Side-chain replacements in a nanobody designed against a YlxR domain protein

The target is a small YlxR domain-containing protein from the Terrabacteria group. The site considered here spans helices, strands and loops, and mixes charged, polar and nonpolar side chains.

Target sequence: MARKKKIPVRTCLGCQEKQSKRELVRIVRTPESEIKLDPTGKANGRGTYVCPSEDCLEKALKKDKLKKALNTGVSEEEKEKIRTEWDQFQK

Starting nanobody (VHH) sequence: QLQLVESGGGLVQAGGSLRLSCTASGSTRLMGWFRQGPGKEREFVAYIFISGDMTDYADSVKGRFTISRDNAKNTLYLQMNSLKSEDTAVYYCAAIPAERIPNNLVWGKGTRVTVSS

All structures and outcomes described here are computed predictions, and none comes from an experiment. Residues are numbered sequentially along each chain, without an antibody numbering scheme. Every replacement is in the binder, and each variant is built on and compared with the working design, the best one so far. Initially this is the starting nanobody, which cannot be placed on the target with confidence.

The variant Ile96Gln/Asn103Tyr underperforms the working design in silico. Both positions lie in CDR3, the third binding loop, where a branched hydrocarbon becomes an amide and a small amide becomes an aromatic ring. Neither design has a dependable pose, so contacts cannot explain the decline or assign it to one replacement.

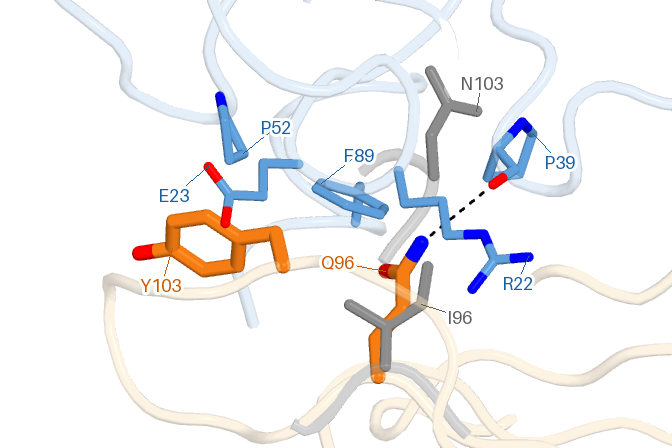
Ile96Gln/Asn103Tyr with the old binder laid onto the new pose, showing old side chains in gray, new ones in orange, and target Arg22, Glu23, Pro39, Pro52 and Phe89 in blue. Here and below, any dashes link polar atoms that lie close in one sampled model; only those that persist from model to model count as bonds in the text.

Ile101Asn/Asn104Tyr, also in CDR3, is predicted to be tolerated, ranking about level with the working design. It removes nonpolar surface at one position and adds it at another. The binding mode remains uncertain, and the pair is not kept.

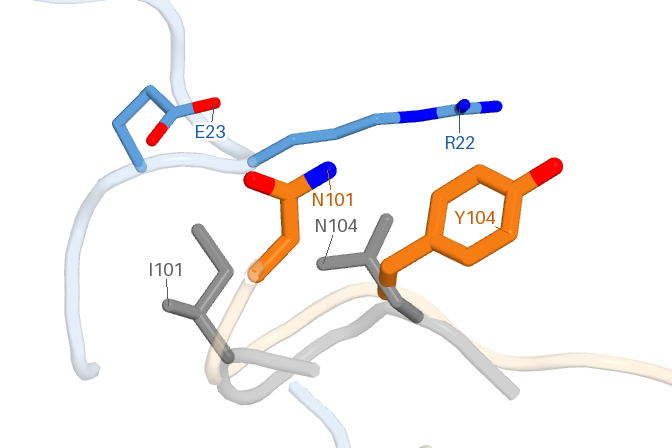
Ile101Asn/Asn104Tyr with target Arg22 and Glu23.

Ser51Gly/Asp56Gly is inferior by the score. It strips one side chain from CDR2 and another from the strand that follows. Two added glycines could loosen this segment, although there is no reliable interface against which to check that idea.

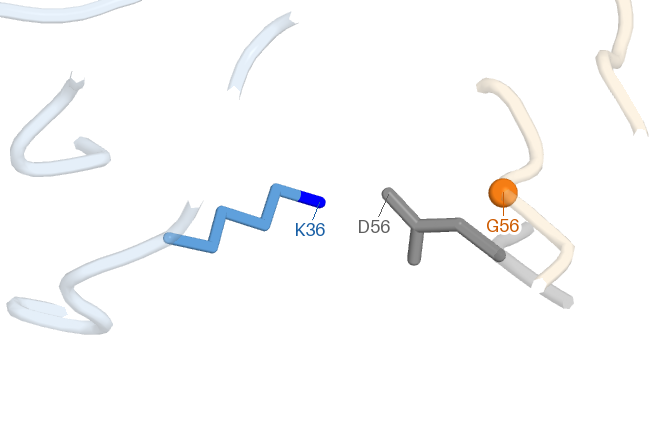
The Asp56Gly replacement beside target Lys36.

In CDR1, Arg29Leu is predicted to be damaging. Leucine retains some of arginine's hydrocarbon character but gives up its reach, positive charge and side-chain hydrogen bonding. With the pose unsettled, it is unclear which of these matters.

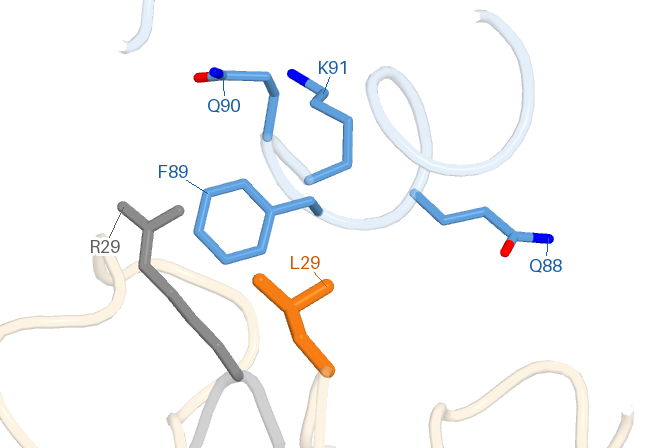
Arg29Leu with target Gln88, Phe89, Gln90 and Lys91.

Asp56Leu underperforms in silico. Like the earlier glycine, leucine removes the carboxylate just after CDR2. Both results are compatible with a useful role for an acid here, though neither variant yields trustworthy contacts.

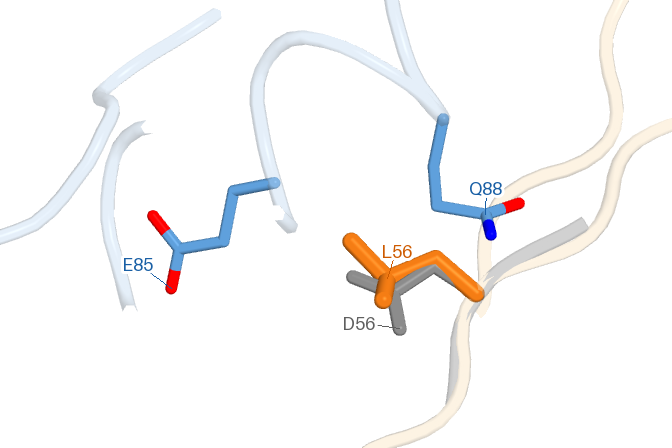
Asp56Leu with target Glu85 and Gln88, the old binder laid onto the new pose.

Leu105Asp, near the end of CDR3, is inferior by the score. A carboxylate is much more costly to withdraw from water than a leucine side chain, so the position may prefer to be nonpolar. That inference rests on chemistry alone, since neither design docks convincingly.

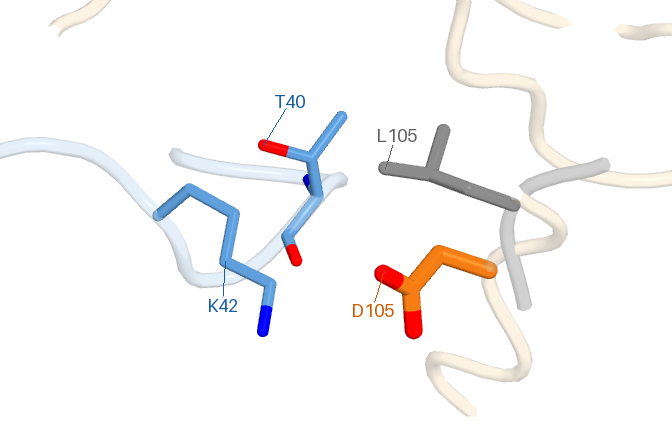
Leu105Asp with target Thr40 and Lys42.

Ser51Asn is predicted to be tolerated, with no clear gain or loss. One small, neutral hydrogen-bonding residue stands in for another in CDR2, and the nanobody's placement stays unresolved. The starting sequence remains the working design.

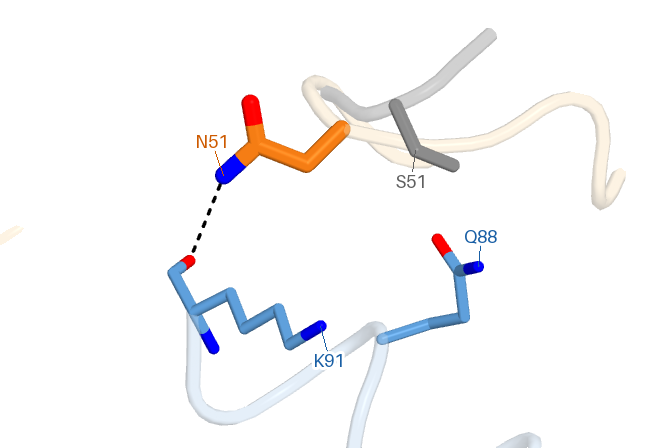
Ser51Asn with target Gln88 and Lys91.

With Arg29Trp, the nanobody underperforms in silico and still lacks a well-defined pose. Both a large aromatic ring and a leucine fall short of arginine, which suggests that nonpolar bulk does not supply what this CDR1 position needs.

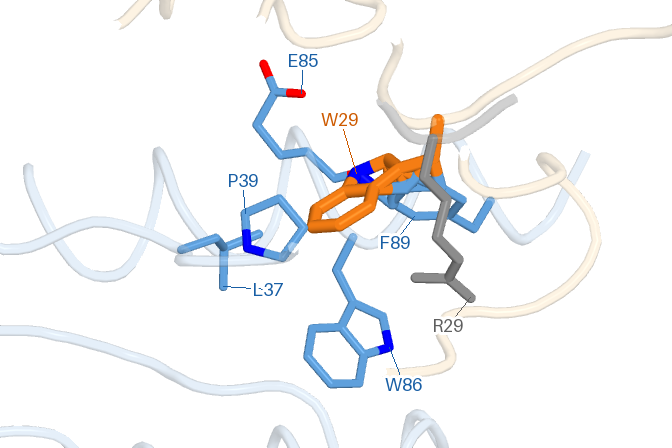
Arg29Trp with target Leu37, Pro39, Glu85, Trp86 and Phe89, the old binder laid onto the new pose.

Ser51Lys is predicted to be advantageous. The nanobody now takes up a credible pose, in which Lys51 lies against Gln88 of the target's C-terminal helix. Lysine's long, flexible chain may reach a surface that serine and asparagine cannot, while leaving its charged tip near water. This variant becomes the working design.

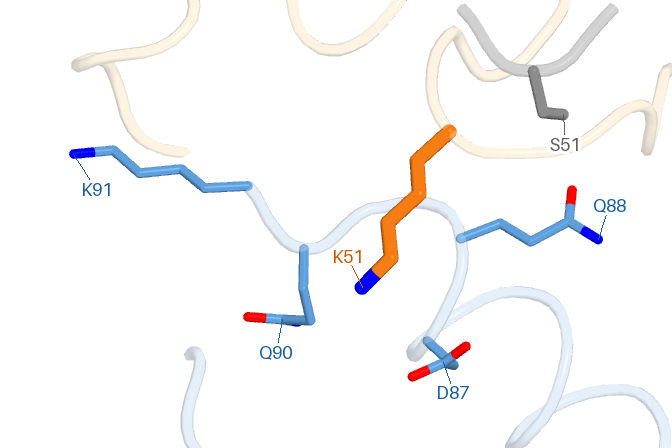
Ser51Lys with target Asp87, Gln88, Gln90 and Lys91.

Phe49Tyr/Pro102Trp is about equal to the working design by the score. In CDR2, Tyr49 keeps the phenylalanine's contacts with target Glu85, Gln88 and Phe89 but loses Leu37 and Pro39. In CDR3, Trp102 picks up those two target residues and Trp86, retains Val25 and Phe89, and gives up Leu24. Binder Asp59 also meets target Glu32, while hydrogen bonds from binder Asp53 to target Gln88 and from binder Asn103 to target Gly41 disappear. The larger side chains seem to redistribute contact without net benefit, and they are not carried forward.

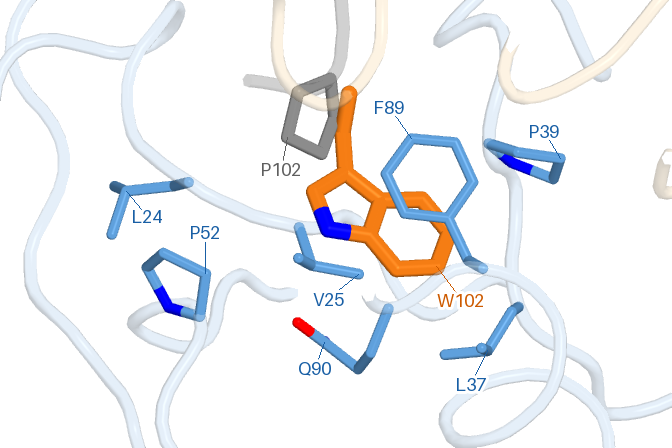
Pro102Trp among target Leu24, Val25, Leu37, Pro39, Pro52, Phe89 and Gln90.

Asp53Gly outperforms the working design in silico by a wide margin. This CDR2 residue hydrogen-bonds to target Gln88 through its backbone, so the bond survives removal of the side chain. Binder Lys51 gains a salt bridge to target Asp87, and binder Pro102 reaches target Pro52, although binder Met54 and Ile101 part from target Thr84 and Arg22, respectively. Glycine may let the turn settle more comfortably, and shedding a negative charge may help beside a helix bearing several acidic residues. Gly53 joins Lys51 in the working design.

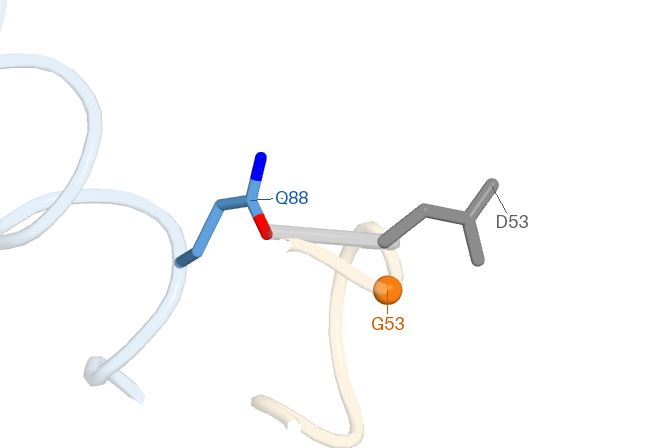
Asp53Gly beside target Gln88.

Met54Tyr/Asn103Leu is predicted to be damaging. In CDR2, Met54 rests against target Glu85 and Gln88 and bonds to the latter through its backbone, whereas tyrosine only grazes them and Lys36. In CDR3, Asn103 hydrogen-bonds to the target backbone at Lys21, Leu24 and Pro39. Leucine trades these links for a main-chain bond with target Arg22 and packing against Pro52 and Phe89. Binder Leu30 gains target Thr40, but the bond from binder Gly53 to target Gln88 is lost, as is the contact of binder Pro102 with target Pro52. This variant alone cannot separate the two replacements.

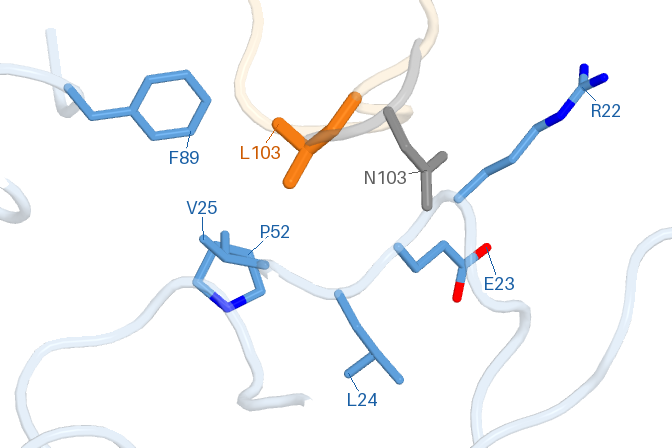
Asn103Leu with target Arg22, Glu23, Leu24, Val25, Pro52 and Phe89, the old binder laid onto the new pose.

On its own, Met54Tyr is far inferior by the score. The ring again makes only glancing contact with target Glu85 and Gln88, and the backbone bonds from binder positions 53 and 54 to Gln88 are gone. Binder Pro102 leaves target Pro52, and new contacts from binder Leu30 to target Thr40 and binder Lys51 to target Lys91 do not compensate. Flexible methionine probably follows the helix surface in a way that a rigid ring cannot. The milder decline of the preceding pair hints that Leu103 offsets some of the harm, at least alongside Tyr54.

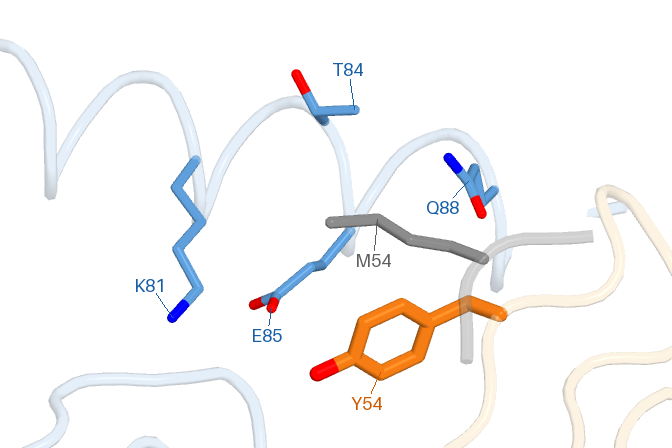
Met54Tyr with target Lys81, Thr84, Glu85 and Gln88.

Gly52Asn is predicted to be severely damaging. Either residue only brushes target Gln88, but the neighbors in CDR2 suffer: Lys51 loses its salt bridge to target Asp87, and Gly53 and Met54 lose their backbone bonds to target Gln88. Gly52 probably permits the turn geometry that presents these groups, so a residue with little contact of its own can still shape recognition.

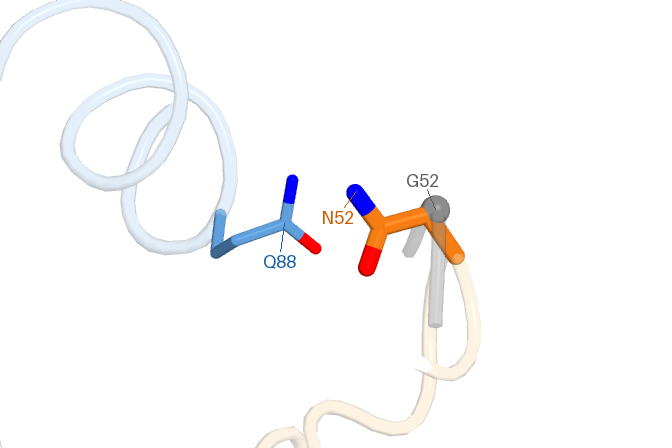
Gly52Asn beside target Gln88.

Phe49Asn/Pro102Gln greatly underperforms in silico. In the working design, Phe49 lies against target Pro39, Glu85, Gln88 and Phe89, and Pro102 against target Val25, Pro52 and Phe89. With polar amides in place of both rings, the nanobody can no longer be positioned reliably. Loss of nonpolar packing around target Phe89 is a likely cause, though the share of each replacement is unknown.

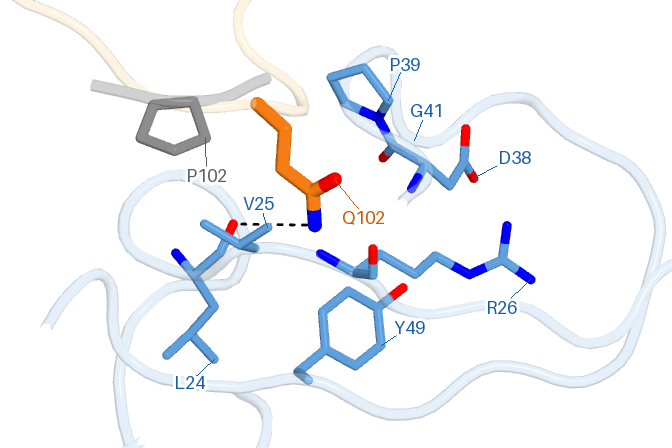
Pro102Gln with target Leu24, Val25, Arg26, Asp38, Pro39 and Gly41, and the target's own Tyr49.

The CDR3 variant Arg100Ser/Leu105Ile is far superior by the score. Arg100 has no consistent partner on the target, and serine only skims target Lys91. Ile105 sits against target Thr40 and Lys42, just as leucine does. The gains lie elsewhere, as binder Phe49, Ile101 and Pro102 add contacts with target Leu37, Arg22 and Leu24, respectively, while the salt bridge from binder Lys51 to target Asp87 is lost. Removing a positive charge may ease the approach to a basic target, or the beta-branched isoleucine may steady the loop. Neither replacement is tested alone, and both enter the working design.

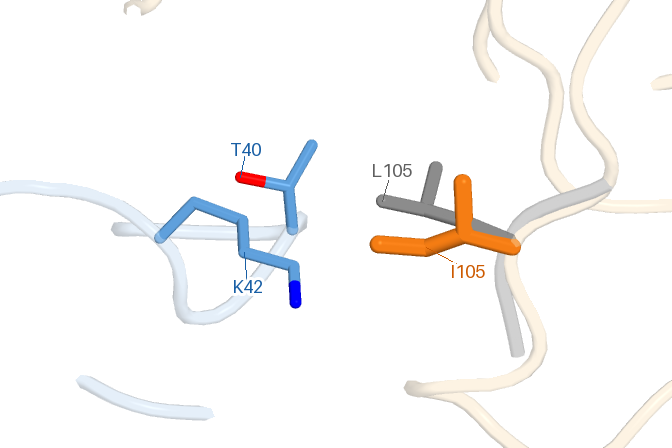
Leu105Ile with target Thr40 and Lys42.

Gly53Val is predicted to be strongly damaging. The backbone hydrogen bond to target Gln88 gives way to a marginal touch. Since glycine ranks above both aspartate and uncharged valine, charge alone cannot explain the preference. The turn seems to fit best with no side chain here, and valine's restricted backbone may misalign the bond that aspartate still allows.

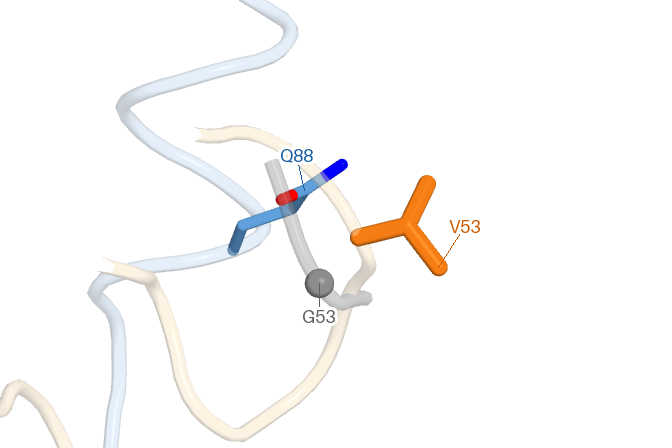
Gly53Val beside target Gln88.

Arg29Asn/Tyr47Leu underperforms heavily in silico. In the working design, Arg29 lies against target Phe89 and hydrogen-bonds to its backbone, while Tyr47, on the strand leading into CDR2, covers target Pro39. The variant has no dependable pose. Both new side chains are shorter and may fail to reach these partners, but their effects cannot be separated.

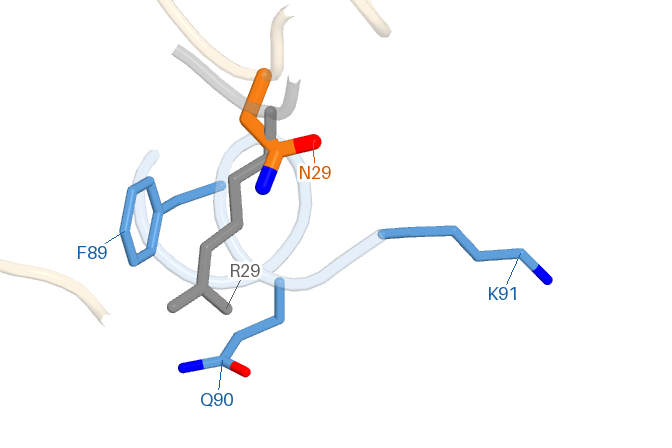
Arg29Asn with target Phe89, Gln90 and Lys91.

By the score, Arg29Tyr is far inferior to the working design. The arginine that engages target Phe89 is removed, and the binding mode becomes uncertain. Together with the leucine and tryptophan results, this suggests that the position needs arginine's combination of a long, flexible stem and a positive tip that donates hydrogen bonds.

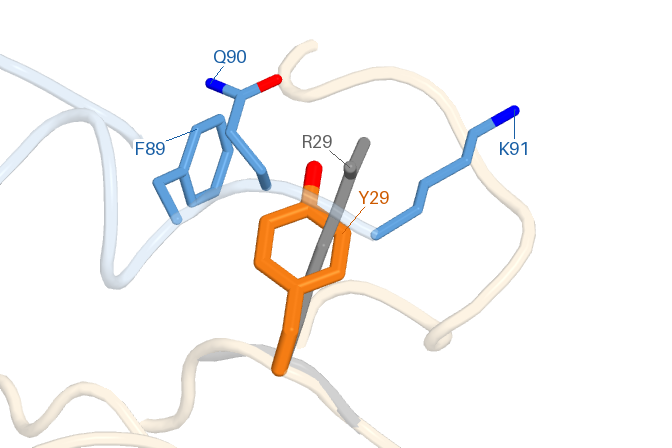
Arg29Tyr with target Phe89, Gln90 and Lys91, the variant laid onto the earlier design's pose.

The best design overall is Ser51Lys/Asp53Gly/Arg100Ser/Leu105Ile. It far outperforms the starting nanobody in silico, and its interface is predicted with confidence.

Final sequence: QLQLVESGGGLVQAGGSLRLSCTASGSTRLMGWFRQGPGKEREFVAYIFIKGGMTDYADSVKGRFTISRDNAKNTLYLQMNSLKSEDTAVYYCAAIPAESIPNNIVWGKGTRVTVSS

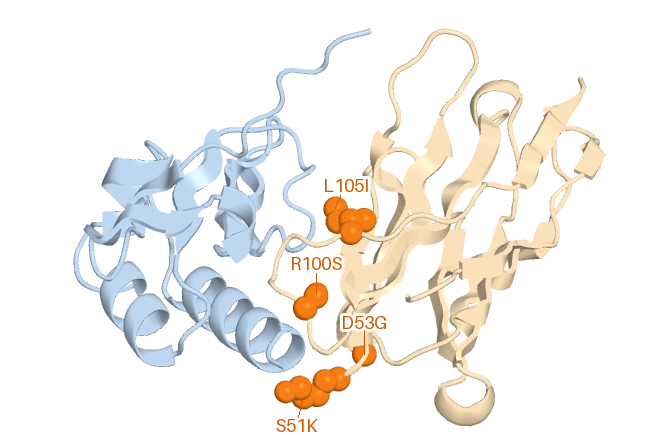
The whole final complex, with the target in pale blue, the binder in pale orange, and the side chains that differ from the start as orange spheres.

The predictions favor a binder that surrounds target Phe89 and the nonpolar surface formed by Leu24, Val25, Leu37, Pro39 and Pro52. Binder Phe49 and Pro102 supply much of this packing, supported by Leu30, Tyr47 and Ile96, and Arg29 adds a hydrogen bond to the target backbone. Along the target's C-terminal helix, the preferred CDR2 has a long lysine at 51, glycines at 52 and 53, and a flexible methionine at 54. In the final model, this arrangement brings the loop backbone to target Gln88 and lets Lys51 bond to the backbone of target Gln90 and Lys91.

Elsewhere, the favored design sets an aliphatic residue at 105, together with Phe34 and Trp107, against the target loop carrying Thr40 and Lys42. Binder Ile101, Asn103 and Asn104 gather around target Arg22, and binder Asp56 pairs with target Lys36, although it also lies near the like charge of target Glu34. Serine at 100 and isoleucine at 105 are supported only as a pair. The predictions argue against adding side chains at binder positions 52 and 53, placing tyrosine at 54 or an acid at 105, making both 49 and 102 polar, and giving up Arg29 or Asp56.